Changes to a minibinder against a bacterial CBS domain-containing protein

The target was a bacterial CBS domain-containing protein with this sequence: MKTAEDIVNEKGGKMVTVPGETTIHAALKLMIEKRLGAVLVTEQDRIVGIWTSRDLMRNVVLKDFDPHQAVVKDHMSKPILSAPHSDTPYNMMDKFLGLRINHLLIEKEGSYIGILSSGDVMKAVIQDKSAELTQLRSMVSWEYYEEWRWKPGR

The starting design was an 80-residue minibinder: SIKEKVEELKEEFKEEFKKQVGKGKSPEEAQQIAFDIYEEKVFSLPEEGYDEIELLKVLEEQIEDFNKEIKEMVEKEKNQ

This is the structural model for those sequences.
């Protein structure tokens, strides 16, 4: 069974930080440019939160929301939630659902080794299932073809 | 495409907003209910296999226009 560490290694990428005074527009541009689903937010070199694309959507309906003026520290997710490197996909999906979050920091031996989204975890599960189904379909197709050849009216 | 899917979800938002107003909800309540549904559907797309960064690009391109549309819909209902 794949672990959180296995998925981090397959996904790749870097954890990126931005200062809390970074505008939401600038954070989005950075995330798109660097292909990131989340950034970590700092104040005085300390990580104080995480900002994700889901945090953006929560602010669209605000009456006076302006992404060129709003800053990430005022709209970011707190507290930062993590999972151990040995977590299974099912344990991580329970955390995404139970805590209503889309991203988890992955810890190993006192350090953060990466960030996983619910999409990252789901893709890994689907890829494993797809490989099993492809192999099973090959076996079933062969058996079905052999049986089908001997039945009249096919 | 992801753009077509997001446009489809935006149209579903508008339909849900009108439905909630028709049930007697205030425009603000209708907006919140419709938006909660829209948000969940949009952020389920990566779990369905859509690329998250392409989703971010589409959302970034549309955020100001969609926010403006939402504000106009709410104000229109308040003035009726």
């Amino acid at each position: 069974m794949k672990t959180a560490e296995d998925i981090v290694n397959e996904k790749g990428g870097k954890m990126v930080t931005v200062p809390g005074e970074t505008t939401i527009h600038a954070a989005l541009k950075l995330m798109i440019e660097k292909r990131l689903g989340a950034v970590l937010v700092t104040e005085q070199d300390r990580i104080v939160g995480i900002w994700t694309s889901r945090d953006l959507m929560r602010n669209v309906v605000l009456k006076d929301f302006d992404p060129h003026q709003a800053v990430v520290k005022d709209h970011m997710s707190k507290p930062i939630l993590s999972a151990p490197h040995s977590d299974t996909p099912y344990n991580m999906m329970d955390k995404f659902l139970g805590l209503r979050i889309n991203h988890l920091l992955i810890e190993k031996e006192g350090s953060y080794i990466g960030i996983l989204s619910s999409g990252d975890v789901m893709k890994a599960v689907i890829q494993d299932k797809s490989a099993e189904l492809t192999q099973l379909r090959s076996m079933v197709s062969w058996e079905y073809y052999e049986e089908w050849r001997w039945k009249p009216g096919r | 495409s992801i753009k077509e899917k997001v446009e489809e979800l935006k149209e579903e938002f508008k339909e849900e907003f009108k439905k909630q107003v028709g049930k007697g909800k205030s425009p603000e309540e209708a907006q919140q209910i419709a938006f909660d549904i829209y948000e969940e559907k949009v952020f389920s797309l990566p779990e369905e296999g859509y690329d998250e960064i392409e989703l971010l690009k589409v959302l970034e391109e549309q955020i100001e226009d969609f926010n403006k549309e939402i504000k106009e819909m709410v104000e229109k209902e308040k003035n009726q």

All structures and binding outcomes described here were predicted by computation, and none was measured.

With E40D+L59K applied to the starting design, predicted binding to the target was reduced. The changes shortened an acidic side chain in the binder's helix 2 and put a positive charge in place of a leucine in helix 3. Neither binder could be placed reliably on the target, so contacts could not explain the loss. The starting sequence remained the working design.

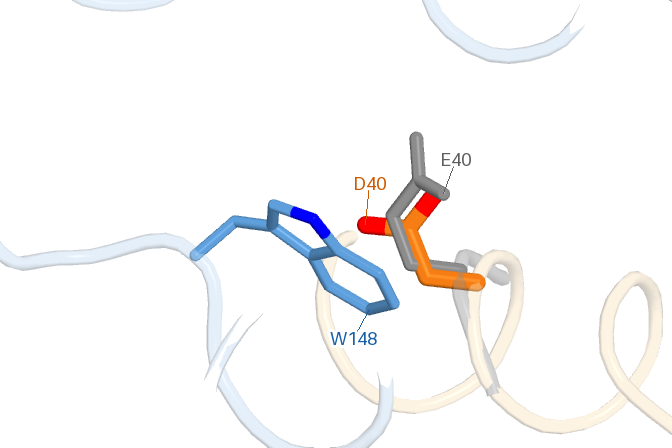
E40D near target W148, with the old binder laid onto the new pose, the old side chain in gray, the new one in orange and the target's residues in blue. These views use one predicted model apiece and draw its polar contacts as dashes; the text counts only contacts that most of the models share.

When E39N+K57F+E64D was introduced into the working design, modelled binding weakened. Helix 2 lost a negative charge, helix 3 traded a lysine for an aromatic ring, and an acid in helix 4 became shorter. The binder's position was uncertain both before and after, and the changes were dropped.

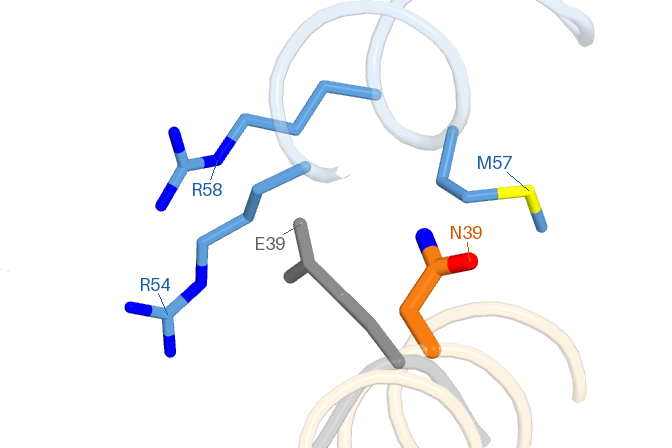
The binder's E39N change with target R54, M57 and R58.

For the E40V+L56E design, predicted affinity fell relative to the working design. The pair removed an acid from helix 2 and added one to helix 3 at the cost of a leucine. Valine generally suits helices less well than glutamate, which may have mattered, but there was no dependable interface to examine.

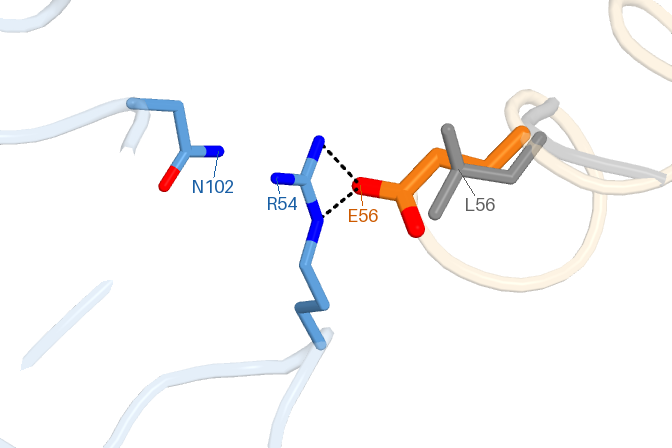
L56E beside target R54 and N102, with the old binder overlaid on the new pose.

With Q32K+I53V+V58A applied, binding was expected to be weaker. Helix 2 gained a positive charge, while two hydrophobic side chains in helix 3 became smaller. Such trimming leaves less nonpolar surface to bury, although without a settled binding mode the loss could not be traced to any contact.

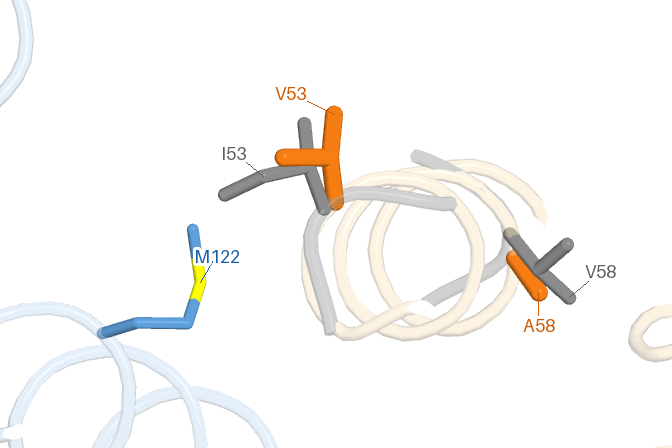
I53V and V58A with target M122, the old binder superimposed on the new pose.

Introducing E39W+L59I weakened computed binding. A bulky indole replaced an acid in helix 2, and a leucine in helix 3 became its isomer, branched closer to the backbone. The extra aromatic surface did not come with a well-defined place on the target, and the working design stayed as it was.

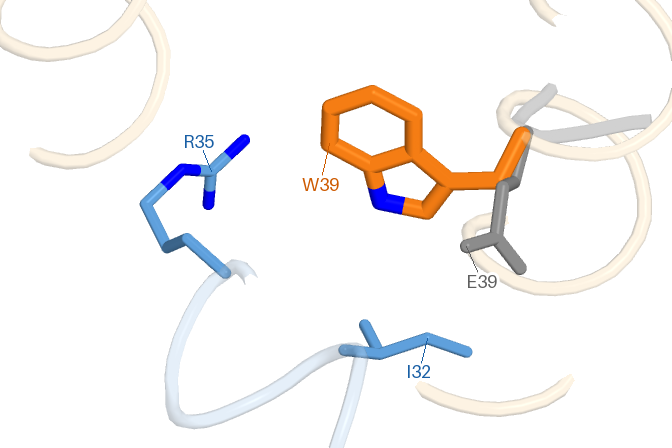
E39W near target I32 and R35, with the old binder laid onto the new pose.

For Q31I+P46A, predicted affinity dropped. Both changes lay in helix 2, where a polar amide became hydrophobic and a proline gave way to alanine. Alanine usually favors a helix, but any such benefit did not show in this pair, and the binding geometry remained unresolved.

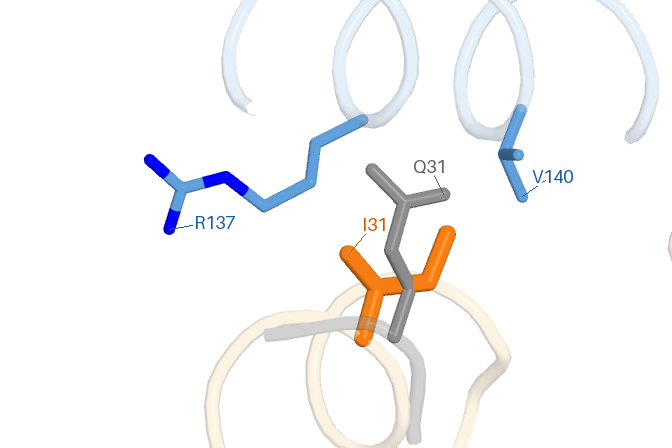
Q31I with target R137 and V140, the old binder overlaid on the new pose.

With L56I+E60I in place, modelled binding was reduced. The first change reshaped a hydrophobic side chain in helix 3, and the second replaced an acid with a branched hydrocarbon in the loop that followed. No contacts were trustworthy enough to explain the result, and neither change was kept.

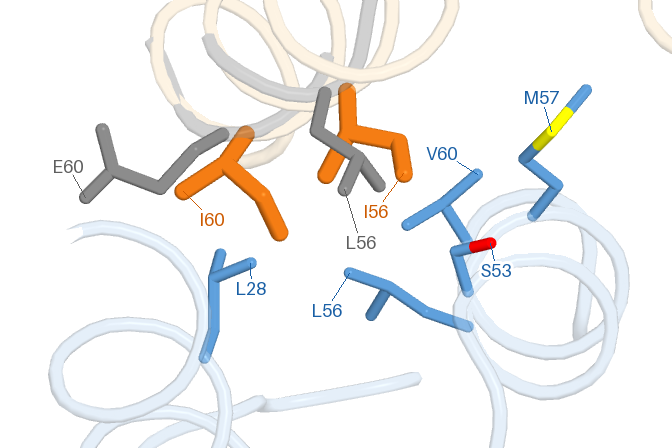
L56I and E60I among target L28, S53, L56, M57 and V60, with the old binder laid onto the new pose.

When E39Y+E52H was introduced, binding was predicted to weaken. Acids in helices 2 and 3 gave way to rings capable of hydrogen bonding, making the binder less negative. Its placement stayed ambiguous, so the effects of lost charge and added bulk could not be told apart.

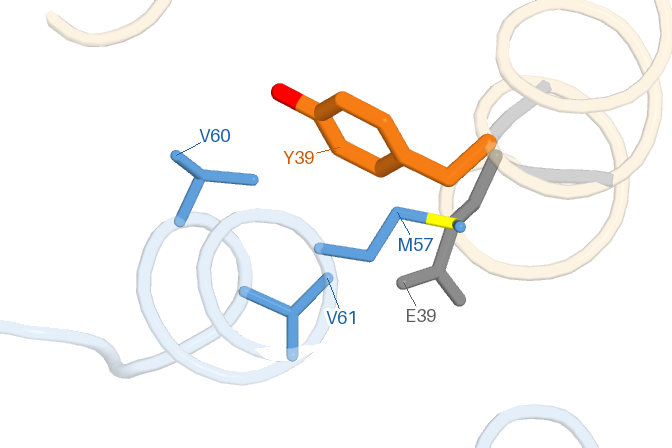
E39Y beside target M57, V60 and V61, with the old binder superimposed on the new pose.

For the F43V+E60N design, computed affinity fell. Helix 2 lost a large aromatic side chain, and the loop acid at position 60 became a shorter, neutral amide. Losing the ring may have cost some packing, but no reliable complex was available to support that inference.

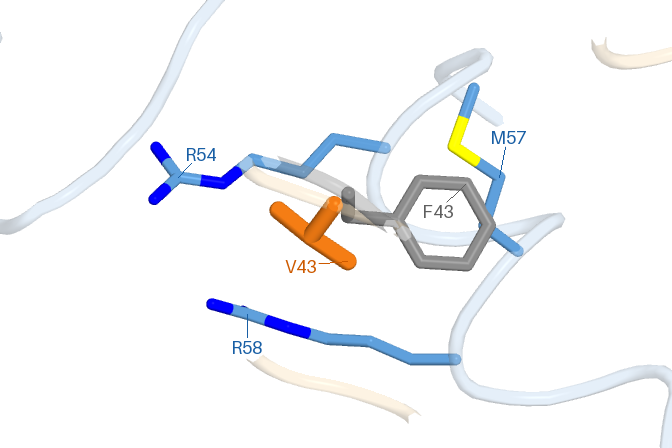
F43V with target R54, M57 and R58, the old binder laid onto the new pose.

With E39R+E40Q applied, expected binding was reduced. Neighboring acids in helix 2 became a basic and a neutral residue, turning a negative patch positive. That would be unfavorable opposite basic target residues, though the model did not establish what the patch faced in either design.

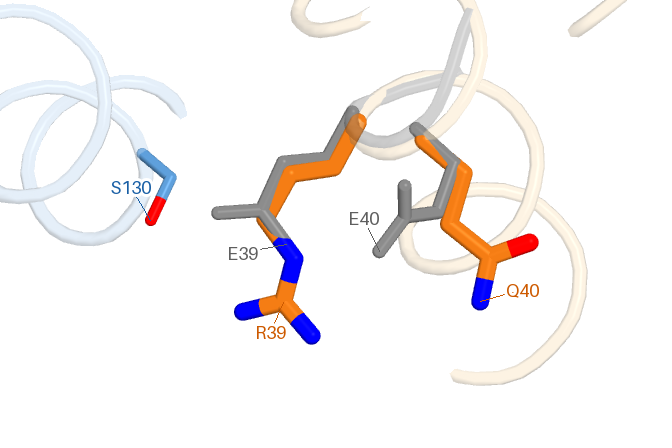
E39R and E40Q near target S130, with the old binder overlaid on the new pose.

Bringing P46L+K57F into the working design weakened predicted binding. Both changes added hydrophobic bulk, in helix 2 and helix 3 respectively. The binder still had no clear docking site, leaving the decline without a structural explanation.

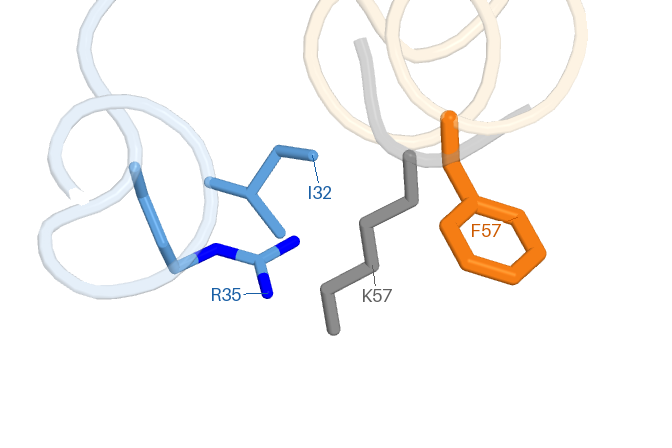
The binder's K57F change with target I32 and R35.

For Q31I+E52A+E60I, modelled affinity declined. Polar or acidic residues in helix 2, helix 3 and the following loop all became nonpolar. This greasier surface produced no convincing arrangement with the target, and the starting sequence was still the working design.

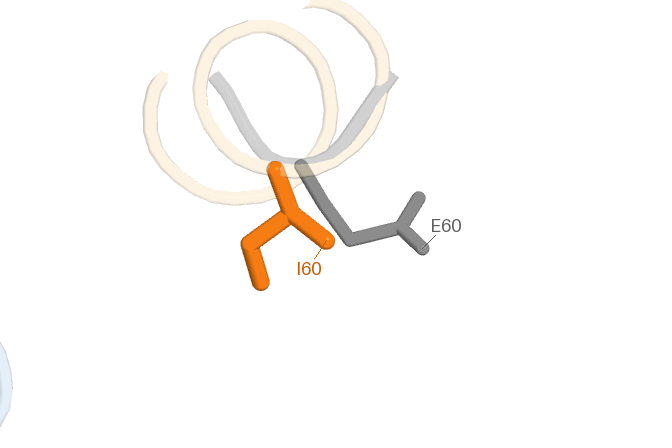
E60I with the old binder laid onto the new pose and no target residue close enough to be drawn.

With E48F+E60F applied, predicted binding was greatly enhanced. The binder, previously without a reliable position, now took a defined one. In its loop, F60 rested against target L28 and I32, whose aliphatic side chains suit a broad nonpolar ring. F48, in helix 2, made no consistent contact with the target. This suggested that F60 supplied an anchor, but the changes came together, and an indirect contribution from F48 could not be excluded. Both were carried forward in the new working design.

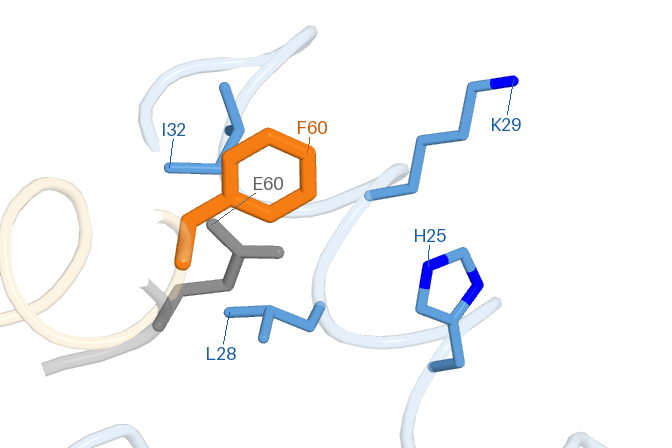
The binder's E60F change with target H25, L28, K29 and I32.

When F13E+L59I+F60S was introduced into that design, computed binding weakened sharply. Beforehand, binder F13 in helix 1 had touched target V61, binder L59 had lain against target S53, L56 and M57, and binder F60 had covered target L28 and I32. Afterward, the binder could no longer be placed with confidence. A charged glutamate and a small polar serine were probably poor substitutes for rings on these nonpolar surfaces, and isoleucine may have fitted differently from leucine. Their separate effects were unknown, and all three were discarded.

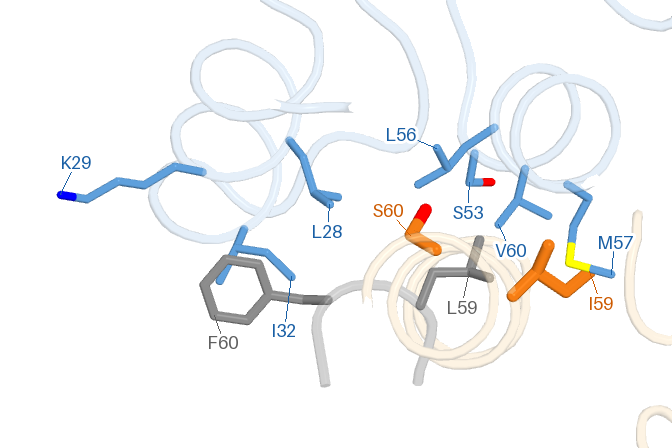
L59I and F60S with target L28, I32, S53, L56 and M57, the variant laid onto the earlier design's pose.

For the E40D+E47H+I63P design, predicted affinity rose greatly over the working design. In helix 2, binder E40 had formed a salt bridge with target R100, whereas the shorter D40 paired with both R54 and R100. Binder E47 had touched target M122. H47 kept that contact, added packing against target M93 and S118, and hydrogen-bonded to S118, as suits a ring with polar nitrogens among methionines and a serine. In helix 4, binder I63 had contacted target L56, V60 and P67, of which P63 retained only P67.

The binder also shifted on the target. In helix 1, its V6 and L9 left target M57, and its F13 left target V61. In helix 2, its F35 and E39 came against target M57, and E39 gained a salt bridge to target R54. Better pairing of helix 2 with the target's arginines and methionines plausibly drove the gain, but no single change could be credited, and E40D had earlier been part of a losing pair. All three changes entered the working design.

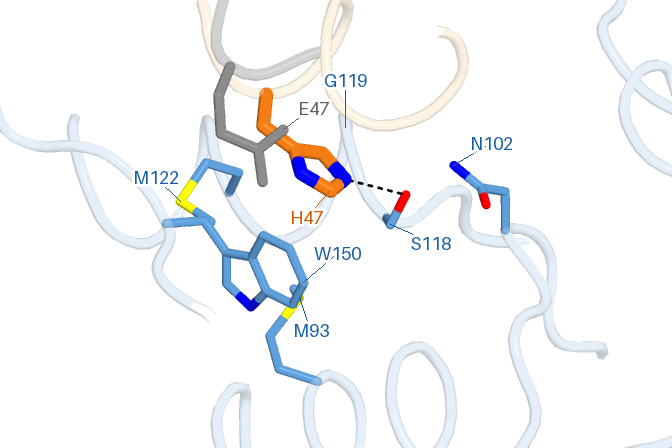
E47H among target M93, N102, S118, G119, M122 and W150, with the old binder overlaid on the new pose.

With F48L+F66Y+N67D applied, modelled binding was greatly reduced. In helix 4, binder F66 had sat against target M57, V60 and V61, while binder N67 had touched V61 and hydrogen-bonded to its backbone. The variant had no dependable bound position. Tyrosine may have pushed a hydroxyl into a nonpolar patch, and aspartate lacks the side-chain hydrogen-bond donor of asparagine. Binder F48 had made no lasting target contact, though its replacement could have affected the fold. None of the changes was kept.

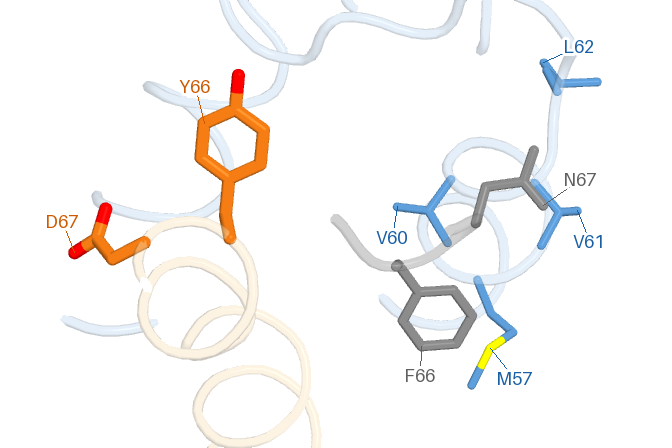
F66Y and N67D with target M57, V60, V61 and L62, the variant superimposed on the earlier design's pose.

When F35V+F60Y+F66L was introduced, predicted binding became far weaker. Binder F35 had contacted target M57 and V61, and binder F66 had contacted target M57, V60 and V61. Since the shift, binder F60 had lain against target L56, M57 and V60. All three rings thus shared one hydrophobic patch, and with two replaced by smaller side chains and the other given a hydroxyl, the binder lost its defined placement. Poorer coverage of that patch was a likely cause, although the blame could not be divided. The working design was retained.

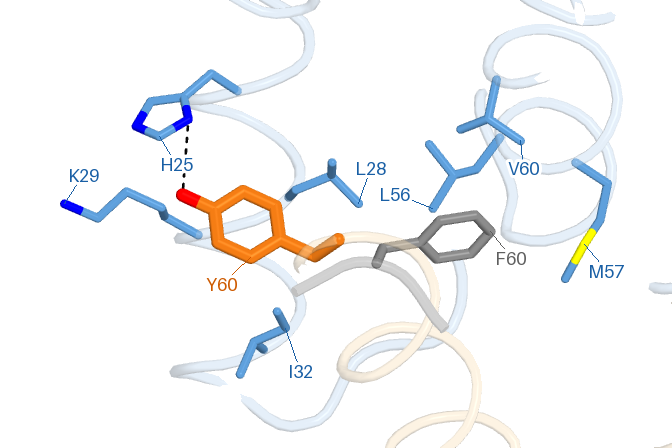
The binder's F60Y change with target L28, I32, L56, M57 and V60.

The best design overall carried E40D+E47H+E48F+E60F+I63P, had a confidently modelled interface, and was predicted to bind far better than the start: SIKEKVEELKEEFKEEFKKQVGKGKSPEEAQQIAFDIYEDKVFSLPHFGYDEIELLKVLFEQPEDFNKEIKEMVEKEKNQ

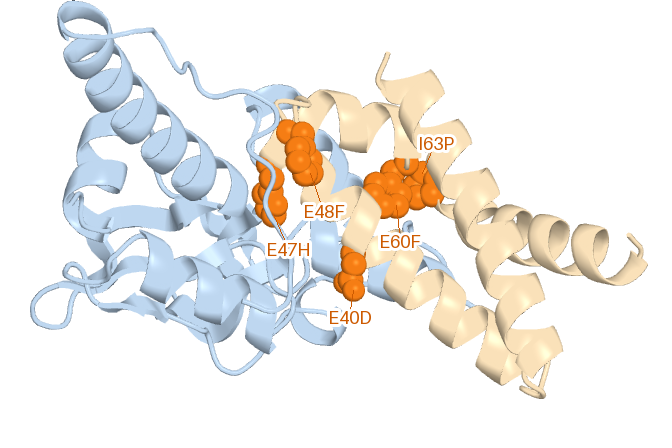
The whole final complex, with the target in pale blue, the binder in pale orange and the side chains that differ from the start as orange spheres.

The predictions favored a binder that covered target L56, M57, V60 and V61 with large nonpolar side chains. Binder F35, F60 and F66 did this, with Y38, V42, F43 and L59 also gathered around target M57. Beside that patch, they favored acids at binder positions 39 and 40, both paired with target R54 and R100, and E39 with R58 as well. At the edges, the best design placed a hydrogen-bonding ring, H47, against target M93, S118 and M122, an amide, N67, at the backbone of target V61, and P63 against target P67. Binder D51 and E54 paired with target R35, which also had the like-charged binder K57 close by, although both designs containing K57F fared worse.

The predictions disfavored combinations that shrank the interface phenylalanines or made them polar, removed the acid at binder position 39 or 40, or replaced binder L59 or N67. Added hydrophobicity was not enough in itself: at binder position 60, only phenylalanine appeared in improved designs, while those with isoleucine, asparagine, serine or tyrosine lost ground. Because every design changed several residues, these preferences were inferences about combinations. Together they pointed to aromatic packing around target M57, flanked by acids facing the target's arginines.